# Nanobody design against ribosome-binding factor A

Ribosome-binding factor A is a bacterial protein that helps the small ribosomal subunit mature. The site on it spanned a helix bearing leucines and charged side chains, a neighboring strand and the loop that follows.

Target sequence: MRSYKRTDRIASLIKQAMSEIFLYEVHDPKIQAAIVSHVIVTPDIGLARIYVRTMLHADEEQRLALLEELANHKGFLRAAMAKKINLMRAPRLEFYFDDFQDEVARIDELLAKLNAPDGFHND

Starting nanobody: QVQLQESGGGLVQPGGSLRLSCAASGSVSRIVVMGWYRQPPGKQREWVATISRGGSADYADSVKGRFAISRDNAKNTVYLQMNDLKPEDTAVYYCNAQLGRGPSWGQGTQVTVSS

A model of the two together, with the target as the first chain:
Amino acid sequence: MRSYKRTDRIASLIKQAMSEIFLYEVHDPKIQAAIVSHVIVTPDIGLARIYVRTMLHADEEQRLALLEELANHKGFLRAAMAKKINLMRAPRLEFYFDDFQDEVARIDELLAKLNAPDGFHND
Amino acid sequence: QVQLQESGGGLVQPGGSLRLSCAASGSVSRIVVMGWYRQPPGKQREWVATISRGGSADYADSVKGRFAISRDNAKNTVYLQMNDLKPEDTAVYYCNAQLGRGPSWGQGTQVTVSS
Repeated sequence: MRSYKRTDRIASLIKQAMSEIFLYEVHDPKIQAAIVSHVIVTPDIGLARIYVRTMLHADEEQRLALLEELANHKGFLRAAMAKKINLMRAPRLEFYFDDFQDEVARIDELLAKLNAPDGFHND
Repeated sequence: QVQLQESGGGLVQPGGSLRLSCAASGSVSRIVVMGWYRQPPGKQREWVATISRGGSADYADSVKGRFAISRDNAKNTVYLQMNDLKPEDTAVYYCNAQLGRGPSWGQGTQVTVSS
């Protein structure tokens, strides 16, 4: 199939550009250790949601610190990204932590509780 | 889970000012970025301004120079000072908090700019 949404193509370009920027263009160790998991771009190309994780396990405080540093560098990151992918008007960036592995573990815990006679909780 | 409550909306004449407030409660230590979006009548919700916990602010082009966002981290409250208001600023204004996984939204406060 050759039908390819413009937003999906732009999301792939942003993912690649941001990964390079994190590794080579930022002088913050927390950001340099971050990995871009995926990017979602809104239909009007006005917003890119960038999901990140770390190479090693991070507790909640470390995850929040990473997102705070990304937010503080957002202007630089947006400008560097726009330059790499040659967009006339770069989307605004939002950063989120990709907690897919934590979500899988939480589902496993909930399933274990459902199978236990006296351990079930309605959380 | 975070609850957000907006206040400060109302009716104002063109050129006037309003100050919106958004108080966050619940798991507030997880809030990284707070901000404001708005939904004009018959239009899609659009971004207005955001501010990081460290105070780094960003604005939509349409409000830059007229609106100022600030936050009080001790009160977990974000403010939007809106000056030189125009009829096109008429919208429901929504508070937004980014919690690392995704956004949380307030109920909205109506701002109407009309003679």

Numbering is sequential along each chain, with no antibody scheme applied. At the start, the binder's CDR1 and CDR2 met the target helix between E60 and K74, while CDR3 and framework residues Y37 and W47 covered the target from R92 to D99. All structures and effects on binding were computed, not measured. Each round began from the baseline, the best design up to that point.

## 1. G102E

Binder G102, in CDR3, only brushed target Y96. The takeaway for G102E was that predicted binding held steady. The glutamate found no lasting partner, which probably explains why the added charge mattered little. The swap was not kept.

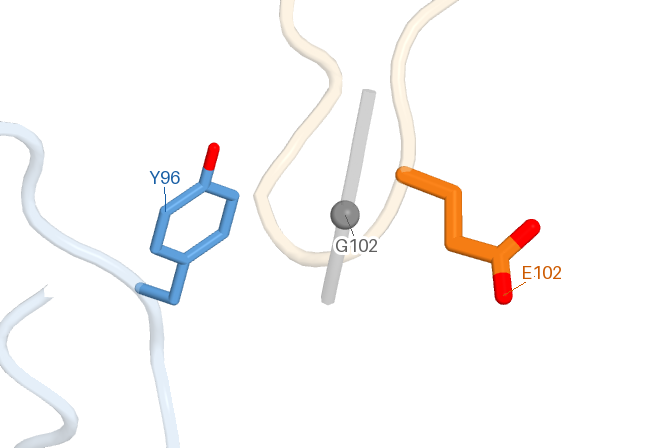
G102E near target Y96, with the old residue in gray, the new one in orange and the target in blue. These views use one predicted model apiece and draw its polar contacts as dashes; the discussion ignores those that don't recur across predictions.

## 2. G54P

Binder G54, in CDR2, made a backbone hydrogen bond to target E68. In the prediction, G54P seemed to hurt binding, and it was dropped. The variant could not be placed reliably. Proline lacks an amide hydrogen and restricts the backbone, either of which could have disturbed this turn.

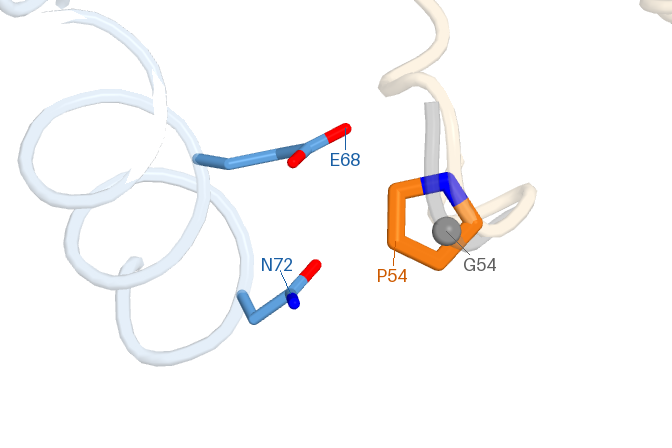
G54P beside target E68 and N72.

## 3. D58Q

Binder D58, in CDR2, lightly touched target K74. For D58Q, the computed binding verdict was unfavorable, so aspartate stayed. No dependable pose emerged, and a lost attraction to the lysine's positive charge was only a possible explanation.

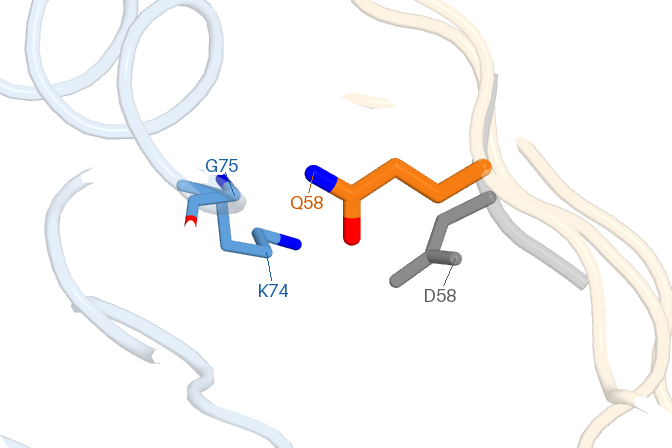
D58Q near target K74 and G75.

## 4. V32M and D58Q

This round combined D58Q, near target K74, with a swap at CDR1 residue V32, which rested against target L67 and E68. Predicted binding deteriorated sharply, and neither swap was kept. The binder's placement was uncertain. Since D58Q alone had cost less, methionine probably added harm, perhaps by being too long for the space valine filled.

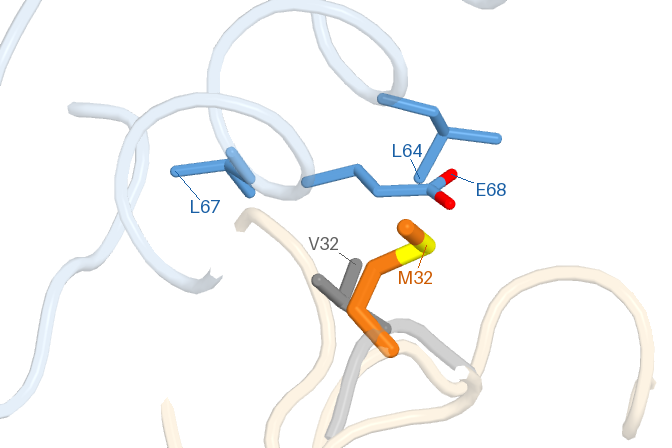
V32M beside target L64, L67 and E68.

## 5. R30S and G100M

Binder R30, in CDR1, formed a salt bridge with target E60, and G100, in CDR3, shared a backbone hydrogen bond with target F97. Together, R30S and G100M seemed to help modelled binding, and they entered the baseline.

S30 gave up the salt bridge and just grazed target L64. M100 kept the backbone bond and packed against target E60, R63, L64, L67 and F97. Filling this largely nonpolar space between helix and strand likely drove the gain, although neither swap was tried alone.

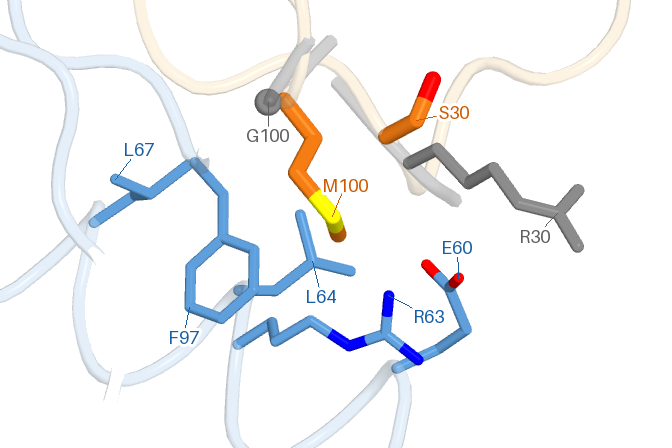
G100M and R30S with target E60, R63, L64, L67 and F97.

## 6. Q98R and M100H

In the binder's CDR3, Q98 lay against target E94 and Y96, and M100 sat between helix and strand. The verdict on Q98R with M100H was strongly unfavorable for predicted binding, and both were discarded. There was no trustworthy pose to interpret. Arginine may have crowded the strand, or the polar histidine ring may have suited the target's leucines poorly.

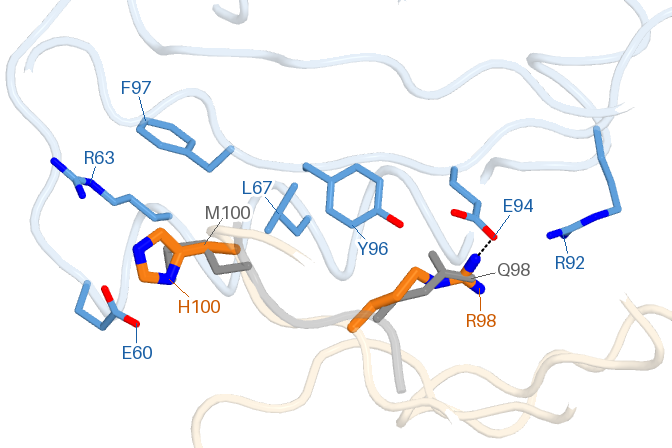
M100H and Q98R with target residues including R63, L67, E94, Y96 and F97.

## 7. V32K and Q98I

Binder V32 contacted target L67 and E68, while Q98 contacted target E94 and Y96. The takeaway for V32K with Q98I was a large drop in predicted binding, leaving the baseline unchanged. The modelled arrangement was unreliable. A charge beside a leucine, or a branched nonpolar residue in place of glutamine, could each have been costly.

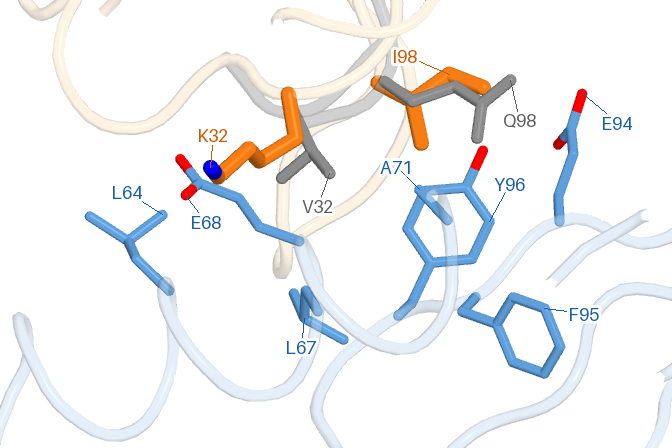
V32K and Q98I, laid onto the baseline pose, with target residues including L67, E68, E94 and Y96.

## 8. S52G and M100F

Binder S52, in CDR2, made slight contact with target N72, and M100 reached both helix and strand. As modelled, S52G with M100F appeared to weaken binding, and the pair was set aside.

G52 had no stable contact. F100 retained the backbone bond to target F97 but packed only against R63 and L64, while binder R53 gained packing on target E68. The rigid ring may have fitted less well than flexible methionine, though glycine could also have loosened CDR2.

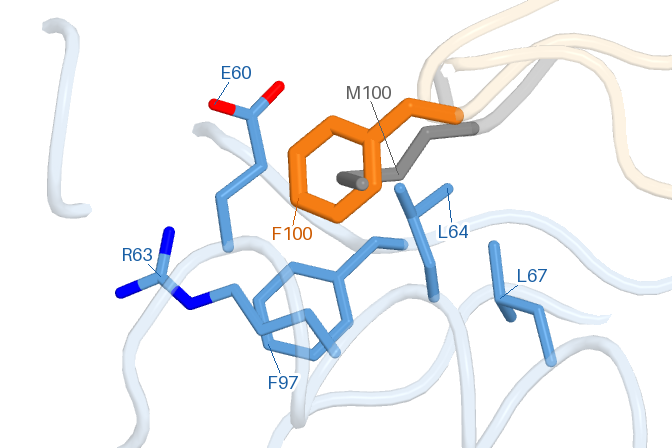
M100F among target E60, R63, L64, L67 and F97.

## 9. S30T and M100N

Binder S30 grazed target L64, part of the patch that M100 covered. Looking at S30T with M100N, the predicted binding verdict was unfavorable, and neither was carried forward.

T30 skimmed target E60 and L64. N100 kept the backbone bond, hydrogen-bonded to target E60 and packed against L64, but lost the packing on R63, L67 and F97. The new polar bond apparently could not replace methionine's nonpolar coverage, although threonine's share was unresolved.

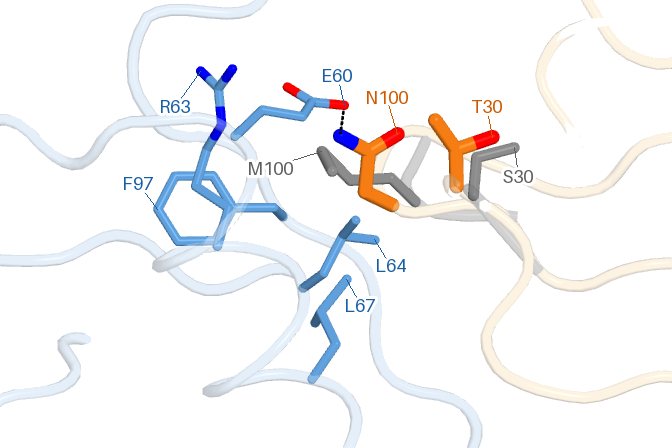
M100N and S30T with target E60, R63, L64, L67 and F97.

## 10. R101Y

Binder R101, in CDR3, formed salt bridges with target E60 and D99 but also sat near the positive R63. With R101Y, predicted binding improved, and tyrosine joined the baseline.

Y101 hydrogen-bonded to target R63 and packed against F97 and D99. Trading charge repulsion for a hydrogen bond and ring packing probably outweighed the lost salt bridges. Elsewhere, binder R53 gained packing on target E68, and binder M100 lost its packing on F97.

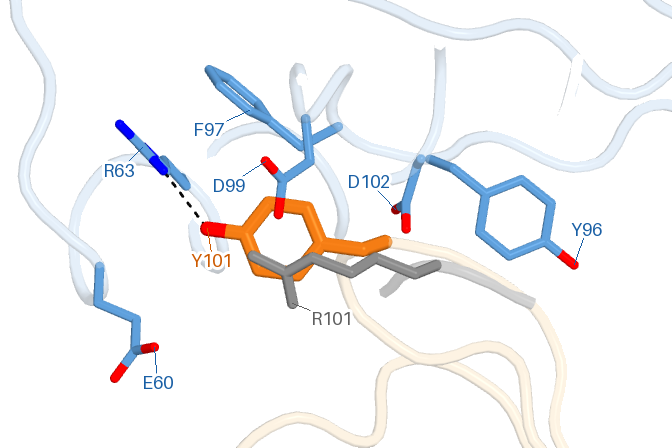
R101Y with target residues including E60, R63, F97 and D99.

## 11. S30R and P103D

Binder S30 lay at the edge of target L64, and P103, in CDR3, rested on target Y96. S30R with P103D seemed to strengthen computed binding, and this design became the baseline.

R30 restored the salt bridge to target E60. D103 packed against target Y96 and K113, with a hydrogen bond to the tyrosine and a salt bridge to the lysine. The pose shifted, bringing binder Y37 onto target K113 and binder R45 into a backbone hydrogen bond with target L114. The binder gave up Y37's bond to target R92, R53's packing on E68 and a salt bridge from D58 to K74. Engaging the target's C-terminal helix plausibly paid for those losses, but the two swaps were not separated.

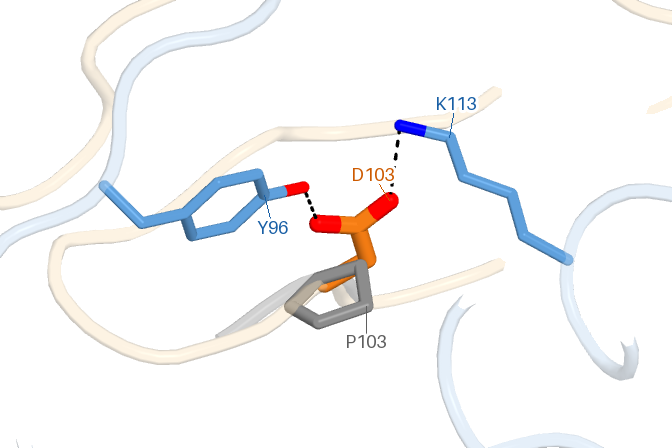
P103D with target Y96 and K113, the earlier binder laid onto the new pose.

## 12. V32L and Y101M

Binder V32 sat against target L67 and E68, while Y101 bonded to target R63 and covered F97, D98 and D99. The computed binding verdict on V32L with Y101M was heavily unfavorable, and the baseline stood.

L32 added contact with target L64, but M101 kept only the packing on D99. The pose moved, breaking the Y37 and R45 contacts with target K113 and L114 and putting binder D103 near the like-charged target E94. Either the missing tyrosine or the bulkier leucine could have caused the move.

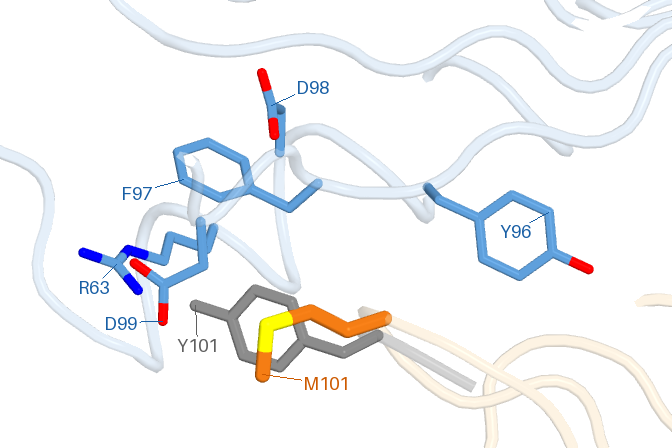
Y101M with target R63, Y96, F97, D98 and D99.

## 13. R53K and G54N

In the binder's CDR2, R53 formed a salt bridge with target E68, and G54 now just brushed target N72. The takeaway for R53K with G54N was little change in predicted binding, so neither was adopted.

K53 kept the salt bridge and packed against E68. N54 packed against N72 and hydrogen-bonded to it, but binder S52 lost its own bond there, suggesting an even trade.

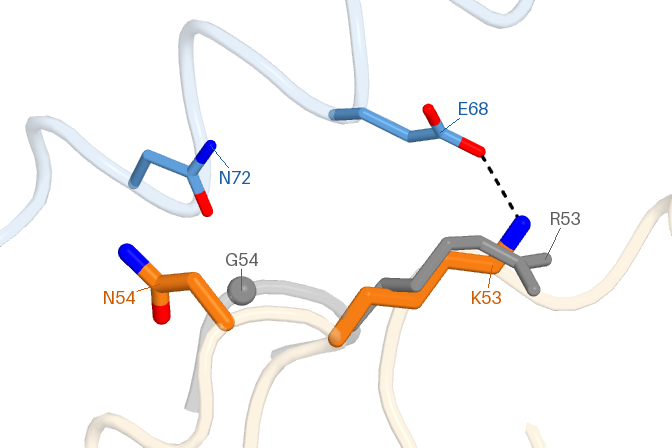
R53K and G54N beside target E68 and N72.

## 14. G54A

Binder G54, in marginal contact with target N72, was next swapped alone. G54A seemed neutral for modelled binding, and glycine stayed. Alanine touched N72 just as lightly. With alanine and asparagine both tolerated, the earlier penalty was probably particular to proline, although the baseline had changed since then.

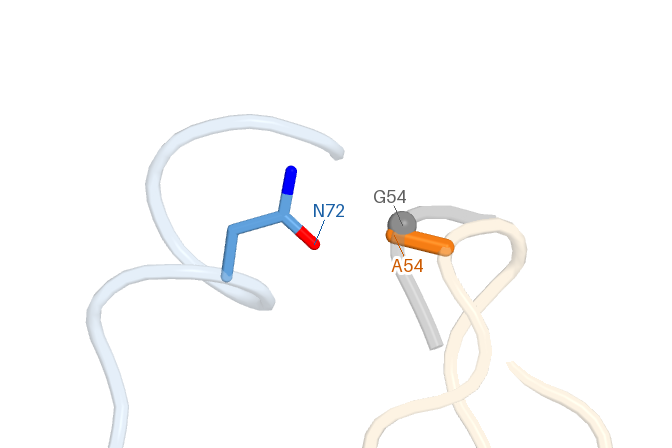
G54A beside target N72.

## 15. S104A

Binder S104, in CDR3, had no consistent contact with the target. For S104A, the predicted binding verdict was neutral, and the swap was left out. Alanine found no partner either, so the serine hydroxyl likely contributed little.

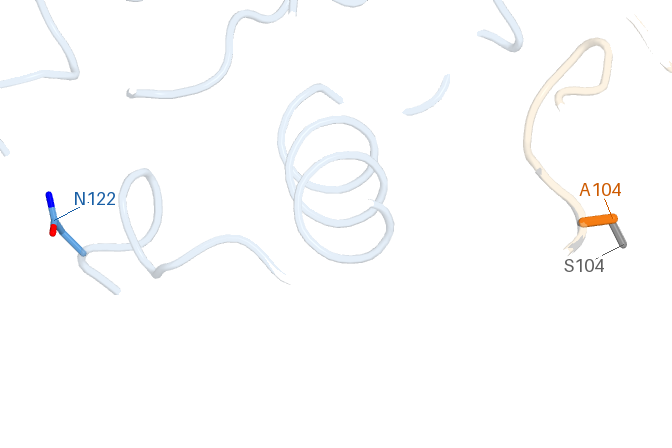
S104A with target N122.

## 16. L99V and G102E

Binder L99 and G102, both in CDR3, each grazed target Y96. Under L99V with G102E, predicted binding deteriorated, and the baseline was retained.

Both new residues still only grazed Y96, but the pose shifted. Binder Y37 and R45 lost their hold on target K113 and L114. Binder Q98 gained packing on target E94, while D103 gained a salt bridge to target R49 but approached E94's negative charge. A reshaped CDR3 may have been responsible. G102E had been neutral only on an earlier baseline, so L99V could not be singled out.

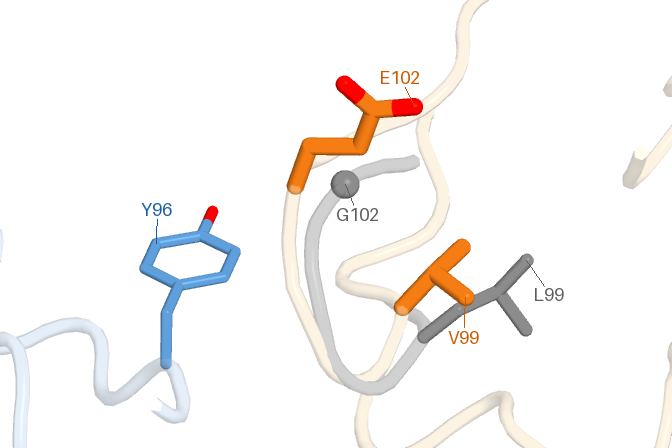
G102E and L99V near target Y96.

## The resulting design

The best design came from round 11 and was predicted to bind far better than the start. It carried G100M, R101Y and P103D, with position 30 returned to arginine.

Final nanobody: QVQLQESGGGLVQPGGSLRLSCAASGSVSRIVVMGWYRQPPGKQREWVATISRGGSADYADSVKGRFAISRDNAKNTVYLQMNDLKPEDTAVYYCNAQLMYGDSWGQGTQVTVSS

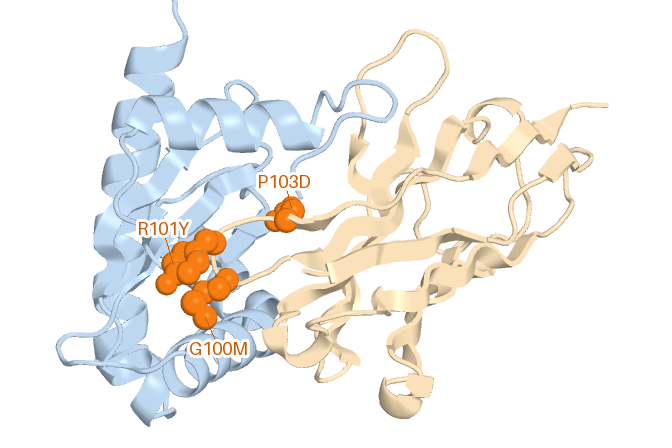
The final complex, with the target in pale blue, the binder in pale orange and the side chains that differ from the start as orange spheres.

## What this target wants from a binder

The predictions favored a CDR3 that bonded to the target strand's backbone through Q98 and position 100 while reaching nearby side chains. At binder position 100, flexible, nonpolar methionine suited the space by target L64, L67 and F97. At 101, tyrosine suited target R63 and F97 better than arginine did. At 103, the favored design used aspartate to link target Y96 and K113, with framework residues Y37, Q44, R45 and W105 engaging the C-terminal helix and the loop after it.

Supporting these were the binder's compact V32 against target L67, positive R30 and R53 opposite target E60 and E68, S52 bonded to target N72, and W47 against target R92. Lysine at binder position 53, alanine or asparagine at 54 and alanine at 104 brought no predicted gain.

The predictions disfavored proline at 54 and glutamine at 58. They also disfavored designs that enlarged V32 or replaced Q98, L99, M100 or Y101, although that evidence came from paired swaps. Both later pose shifts that pulled Y37 and R45 off target K113 and L114 came with weaker predicted binding.